# Mutating an antibody Fv against inhibitor of vertebrate lysozyme

The target is inhibitor of vertebrate lysozyme from Escherichia coli: QDDLTISSLAKGETTKAAFNQMVQGHKLPAWVMKGGTYTPAQTVTLGDETYQVMSACKPHDCGSQRIAVMWSEKSNQMTGLFSTIDEKTSQEKLTWLNVNDALSIDGKTVLFAALTGSLENHPDGFNFK

The starting Fv, numbered sequentially along each chain: VH: QVQLQQSGPRLVRPSQTLSLTCAISGDSISSVYSTNSWIRQSPSRGLEWLGRTIVGLDEINDYAVSVKSRITVNPDTSRNQFTLQLNSVTPEDTALYYCARATSESPFLYDYFDYWGQGTLVTVSS VL: QSALTQPASVSGSPGQSITISCTGTSSDDDSLDDVSWYQQHPDKAPKVLLYEDNKRPSGVSSRFSGSKSGNTASLTISGLQAEDQADYHCSSEGSFDGRVFGGGTKLTVL

Computed backbone of the complex, before any changes:
């Protein structure tokens, strides 16, 4: 498997430590490691830095659990966004992964766009300066 | 030593809600990598995992597809316990119900159940 | 219907080795992943014997060992003893159903 995916980052020899740091303090469903249902990675430029942006969802239940990850190959920085939707209330819970005050609104916008499919539909629309 | 103590009714009428409580001693329910599950056992279906909750920096609930529309598992951190609510029960929900806890160093749900409650036999009958 | 298939019963004599199989389904709900094994004596809660396919928690005898090949996991009990007479359950992490269990195997020590 040669695809750049969230699970490939989680398992990769050079990326797994950064991935583990990103998810530290959270307990995520096992489908994230298995790969889930995913889309091709998209390249996004924010300021001077280029990121690979990936998304995946729970197999057979993509409406209820989804994850997006933004990874800089240069710095090996990873941030993410995990979403669950309570099927009974339709309430969405967002869990930001390794996101602090330093992550810009642009970065959060990209993660949410990846999660919702907007990035895939508009791949050139999220390169923010 | 970690112990799980169950409480709740043993007889529930069809269409009502089954509610059970599991109290934890010897460890905090808020441990980040620990999960809290309900599992039931019947002669016809054997052991059946129903759902889990994780308490910590964030809450994640995960339910078996067969009961997903009827189940809620709720933590109560102030009492160091968690509950099962199973709505709209039928006689097919008659089973021995266990709470179980997994502790793990992994950020992923690769749980094994190293602590179990004593079991509560719940009969659903008119 | 359990998602994992185990033989209904196995038997052995003291001192022998026995093996209990656990086979995942070929459906789109994945093969075996992160297999654990539980021993259950009558009127008692299950007790974990193995996790992550073949790892033993502290306090579990080295007579219990596990393996997994393809879509089949195995629990082997060597040096069979009378107290090993119990029900044995396998479990796997499903892709969307959380933990799934096998139907259980009754071990009789003759």

All structures and binding effects described here are computed, and none has been measured.

## Variant 1

Light-chain Asp28Thr replaces a CDR-L1 residue that grazes target His60. Predicted binding is essentially unchanged, so the starting design remains the incumbent. The threonine makes no lasting contact, which suggests that the aspartate's charge contributes little at this edge of the interface.

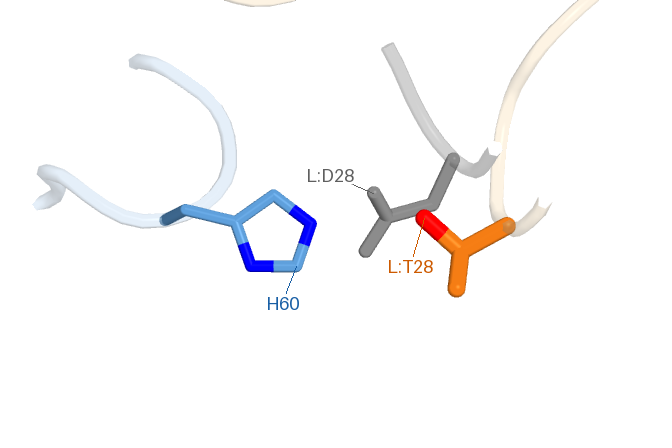
Light-chain Asp28Thr near target His60, with the old side chain gray, the new one orange and the target's residues blue. Only one of the repeated predictions is pictured each time, with dashes for its possible hydrogen bonds; only those that persist from model to model count as bonds in the text.

## Variant 2

Heavy-chain Tyr33Glu comes with light-chain Asp28Asn and Ser95Trp. The CDR-H1 tyrosine hydrogen-bonds to the backbone of target Gly25 and, through its own backbone, to Lys27. The aspartate grazes target His60, and the CDR-L3 serine brushes target Trp31, Lys34 and Lys58.

The variant ranks level with the incumbent and is dropped. The glutamate only skims target Lys27, the asparagine is disengaged, and the tryptophan rests on target Lys34. Gains and losses may cancel, or all may be small.

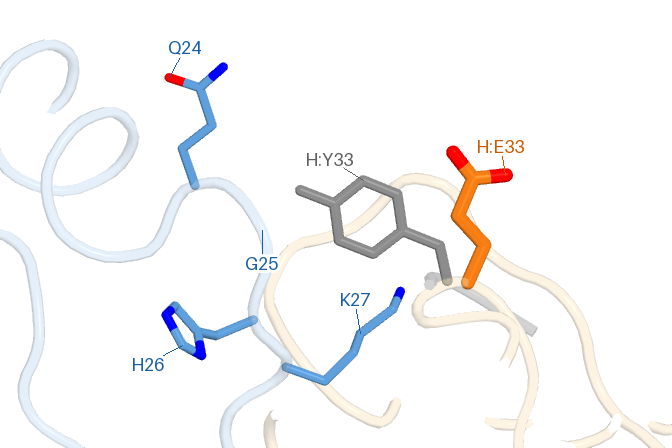
Heavy-chain Tyr33Glu beside target Gln24, Gly25, His26 and Lys27.

## Variant 3

Heavy-chain Tyr33Lys, on its own, replaces the same tyrosine bonded to target Gly25 and Lys27. The mutation is expected to enhance affinity, and this variant becomes the incumbent.

The new lysine hardly reaches target Lys27, which gains a hydrogen bond from the backbone of heavy-chain Ser104. Neighboring loops may settle more favorably, but the contacts do not clearly explain the gain, and two lysines offer no charge attraction.

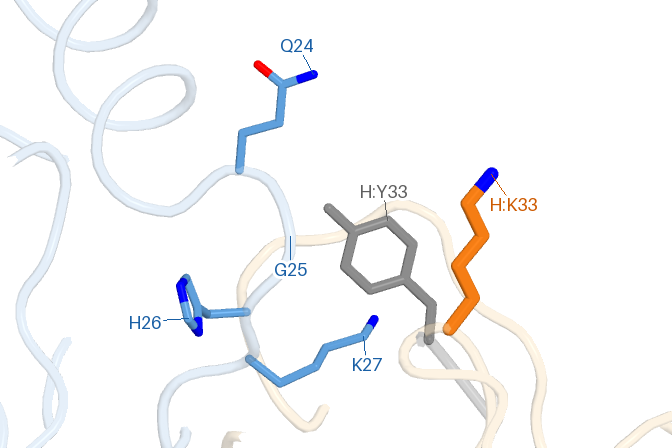
Heavy-chain Tyr33Lys beside target Gln24, Gly25, His26 and Lys27.

## Variant 4

Heavy-chain Tyr110Trp enlarges a CDR-H3 ring that lies against target Ala30 and Met33. Predicted binding holds steady, and the incumbent stays. The tryptophan keeps the contact with Met33 but not Ala30, so the extra aromatic surface apparently finds little use on this helix.

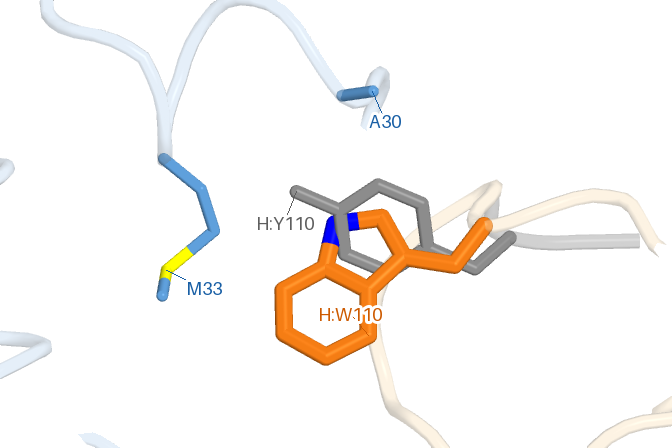
Heavy-chain Tyr110Trp with target Ala30 and Met33.

## Variant 5

Heavy-chain Leu57Gly is paired with heavy-chain Ser104Trp. The CDR-H2 leucine leans on target His26 while its backbone bonds to target Lys93, and the CDR-H3 serine's backbone bonds to target Lys27.

The pair ranks slightly worse and is set aside. The tryptophan covers target His26 and Lys27, but the glycine keeps only a faint contact with Lys93. Losing the leucine's packing and loosening its loop may cost more than the ring adds.

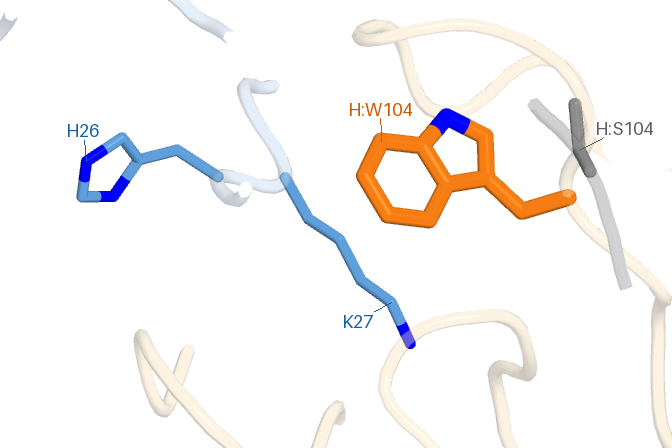
Heavy-chain Ser104Trp with target His26 and Lys27.

## Variant 6

Heavy-chain Val32Lys and Tyr110Leu join light-chain Ser95Ile. On the target, the valine skims Gly25 and Lys27, the tyrosine meets Ala30 and Met33, and the serine now hydrogen-bonds to Lys34.

No real change in affinity is expected, and none of these is kept. The lysine stays peripheral, the leucine just reaches target Ala30, and the isoleucine sits against target Lys34 and Pro59. Neither the tyrosine's ring nor the serine's hydrogen bond appears essential.

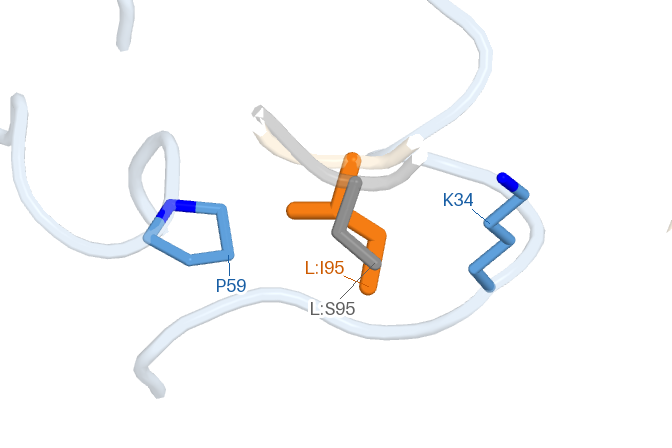
Light-chain Ser95Ile with target Lys34 and Pro59.

## Variant 7

Heavy-chain Ser106Glu and Leu109Val, both in CDR-H3, accompany light-chain Ser95Tyr. The backbone of Ser106 bonds to target Lys27, and Ser95 bonds to target Lys34. Leu109 lies along target Lys27, Leu28 and Pro29, pairing backbones with Leu28.

Predicted binding is weaker, so the incumbent stands. The glutamate preserves its backbone bond, and the tyrosine reaches target Lys34, Pro59 and the Gly36 backbone. The valine, however, has only a backbone bond to target Lys27, and both it and heavy-chain Pro107 lose their pairing with Leu28. A shorter side chain plausibly unseats the loop, though this variant does not isolate it.

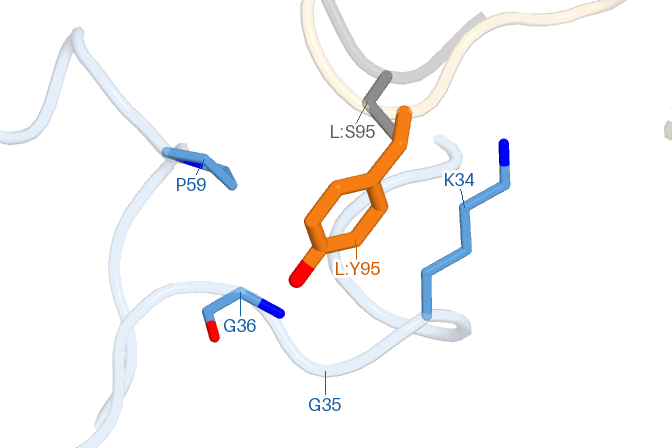
Light-chain Ser95Tyr with target Lys34, Gly35, Gly36 and Pro59.

## Variant 8

Heavy-chain Val32Leu and light-chain Ser95Trp enlarge the valine near target Gly25 and Lys27 and the serine bonded to target Lys34. The variant ranks about the same and is not retained. The leucine settles on target Gly25, and the tryptophan on Lys34 and Pro59. These patches may be too exposed to reward added bulk.

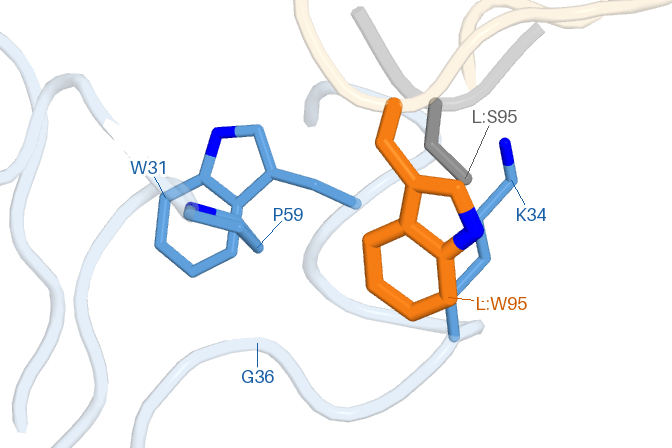
Light-chain Ser95Trp with target Trp31, Lys34, Gly36 and Pro59.

## Variant 9

Heavy-chain Ile54Phe and Leu109Ile come with light-chain Phe96Lys. Ile54 in CDR-H2 grazes target Lys27, Leu109 spans target Lys27 to Pro29, and Phe96 in CDR-L3 rests on target Pro59 and His60.

Predicted binding is much stronger, and all three mutations enter the incumbent. The new phenylalanine lies against target His26 and Lys27, while nearby heavy-chain Leu57 gains packing and a backbone pairing with target Gly25. The isoleucine keeps the bond to target Leu28, and the lysine merely brushes target Lys58. A better-seated CDR-H2 is a likely explanation, but no single mutation can take the credit.

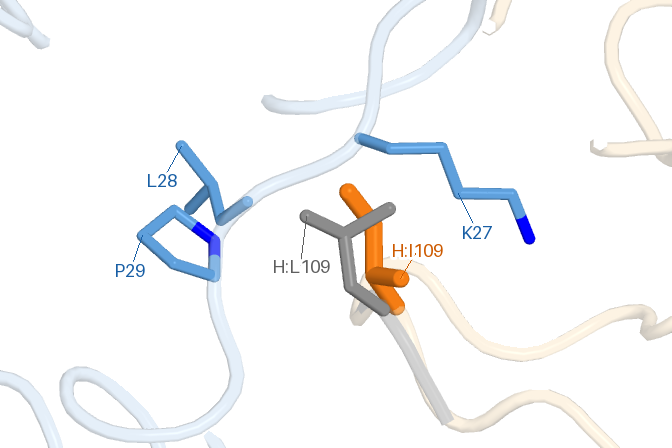
Heavy-chain Leu109Ile with target Lys27, Leu28 and Pro29.

## Variant 10

Heavy-chain Val32Thr and Ile60Asp are combined with light-chain Asp29Val. Val32 contacts target Gly25, Ile60 in CDR-H2 leans on target Lys27, and Asp29 has no consistent partner.

The variant ranks far worse and is discarded. Its position on the target cannot be predicted reliably, so there are no new contacts to interpret. One possibility is that aspartate is costly to bury where isoleucine supplied nonpolar packing, even near a lysine.

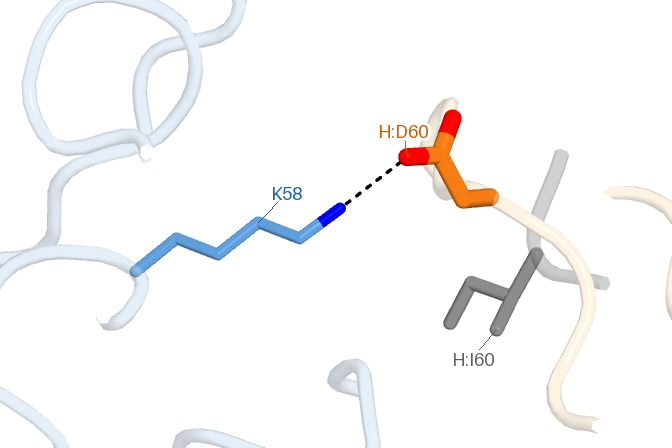
Heavy-chain Ile60Asp with target Lys58, the old binder overlaid on the new pose.

## Variant 11

Heavy-chain Phe54Leu and Leu57Val shrink two CDR-H2 side chains. The phenylalanine covers target His26 and Lys27, and the leucine lies on target Gly25 and His26, pairing backbones with Gly25.

Together they are expected to reduce affinity, and the incumbent is kept. Heavy-chain Leu54 retains only target Lys27, while Val57 loses the backbone pairing and most of its packing. The loop seems to need larger side chains to lie snugly on this stretch.

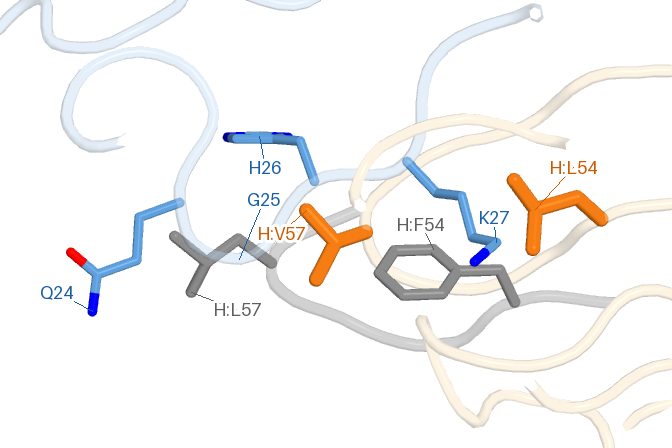
Heavy-chain Leu57Val and Phe54Leu with target Gln24, Gly25, His26 and Lys27.

## Variant 12

Heavy-chain Phe108Ile comes with light-chain Arg99Val. The CDR-H3 phenylalanine nestles among target Ala10, Phe19, Leu28, Val32 and Met33, whereas the arginine has no regular contact with the target.

The change is expected to hurt and is not adopted. The isoleucine reaches only target Ala30 and Met33, and the valine stays clear. Most likely the smaller, branched side chain cannot fill the hydrophobic pocket, although an indirect effect of removing the arginine remains possible.

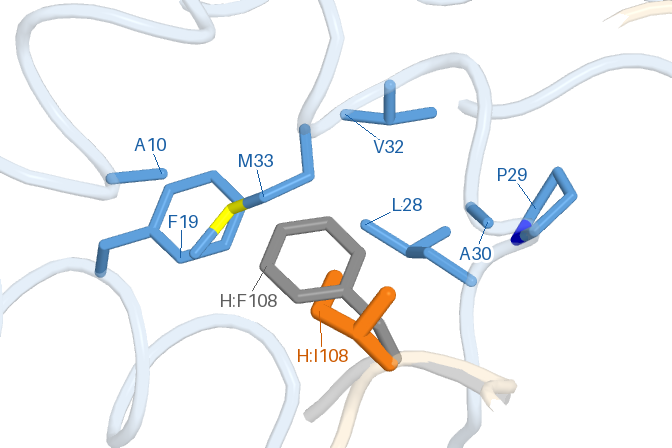
Heavy-chain Phe108Ile with target Ala10, Phe19, Leu28, Ala30, Val32 and Met33.

## Variant 13

Heavy-chain Lys33Asp and Pro107Trp join light-chain Gly94Tyr. The lysine and glycine lightly touch target Lys27 and Lys34, respectively. The CDR-H3 proline fits against target Asn20 and Val23 and pairs backbones with Leu28.

Predicted binding is far weaker, leaving the incumbent in place. The aspartate and tyrosine remain marginal, while the tryptophan spreads over target Phe19, Val23, Leu28, Val32 and Met33. It may compete with heavy-chain Phe108 for that pocket and sacrifice proline's rigidity. Heavy-chain Asp58 also loses its hold on target His26, and the charge reversal could contribute too.

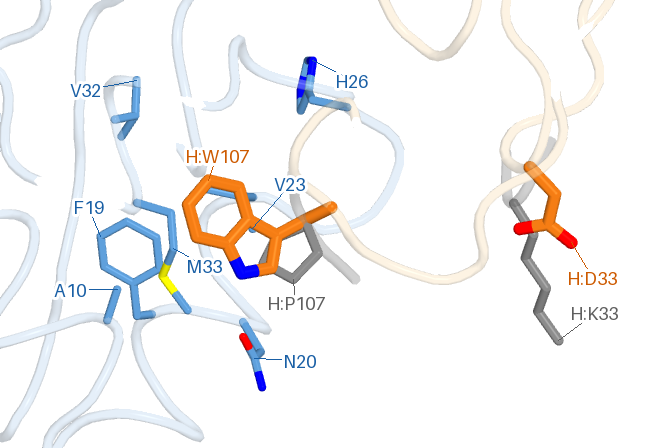
Heavy-chain Pro107Trp and Lys33Asp with target Phe19, Asn20, Val23, His26, Val32 and Met33.

## Variant 14

Heavy-chain Ile109Leu restores the original residue, alongside heavy-chain Tyr110Val. The isoleucine contacts target Lys27 and pairs backbones with Leu28, and the tyrosine rests on target Ala30.

The variant ranks better and becomes the incumbent. The leucine keeps those interactions and adds packing against target Leu28, while the valine makes no persistent contact. Leucine, which branches farther from the backbone, may fit better here, though its effect cannot be separated from the valine's.

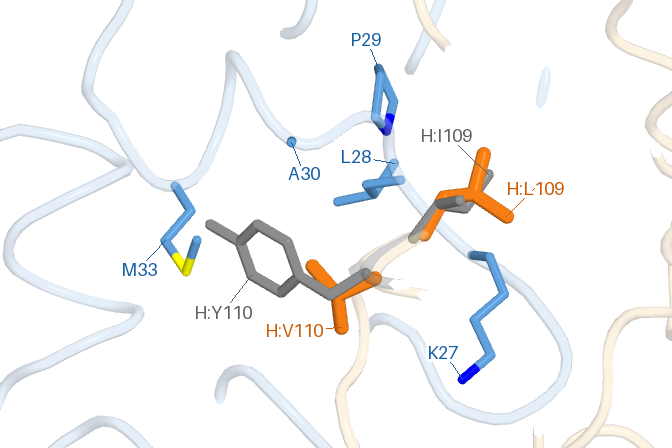
Heavy-chain Ile109Leu and Tyr110Val with target Lys27, Leu28, Pro29, Ala30 and Met33.

## The final design

Variant 14 is the best overall, ranking far better than the start with a confidently predicted interface. It carries heavy-chain Tyr33Lys, Ile54Phe and Tyr110Val, plus light-chain Phe96Lys.

Its sequence: VH: QVQLQQSGPRLVRPSQTLSLTCAISGDSISSVKSTNSWIRQSPSRGLEWLGRTFVGLDEINDYAVSVKSRITVNPDTSRNQFTLQLNSVTPEDTALYYCARATSESPFLVDYFDYWGQGTLVTVSS VL: QSALTQPASVSGSPGQSITISCTGTSSDDDSLDDVSWYQQHPDKAPKVLLYEDNKRPSGVSSRFSGSKSGNTASLTISGLQAEDQADYHCSSEGSKDGRVFGGGTKLTVL

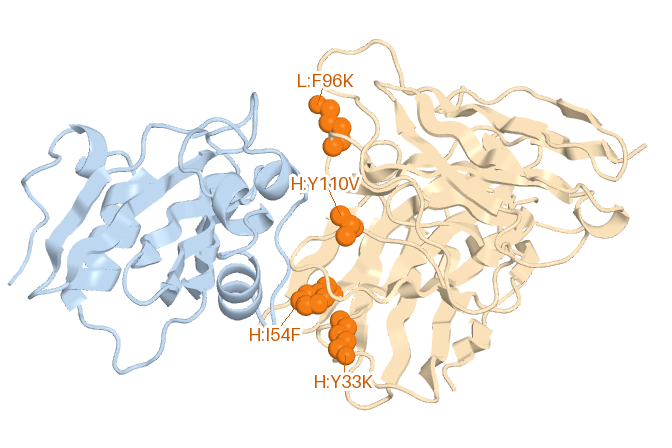
The final complex, with the target pale blue, the binder pale orange and side chains that differ from the start as orange spheres.

## What this target wants

The predictions favor a binder that grips target Gly25 to Leu28 with backbone hydrogen bonds and nonpolar packing. In heavy-chain CDR-H3, that means a compact proline at 107, an aromatic ring at 108 for the pocket around target Phe19, and probably leucine at 109. In heavy-chain CDR-H2, it means phenylalanine at 54, leucine at 57 and probably a nonpolar residue at 60.

Acidic residues complete the modelled interface, with heavy-chain Asp58 bridging to target Lys93 and light-chain Asp33 to target Lys34. Lysine is favored at heavy-chain 33 for unclear reasons, while extra bulk at heavy-chain 32 or 110 or light-chain 95 shows no benefit.

Judging from combined mutations, the predictions disfavor shrinking heavy-chain 54, 57, 108 or 109, crowding 107 with tryptophan, and placing aspartate at 33 or 60.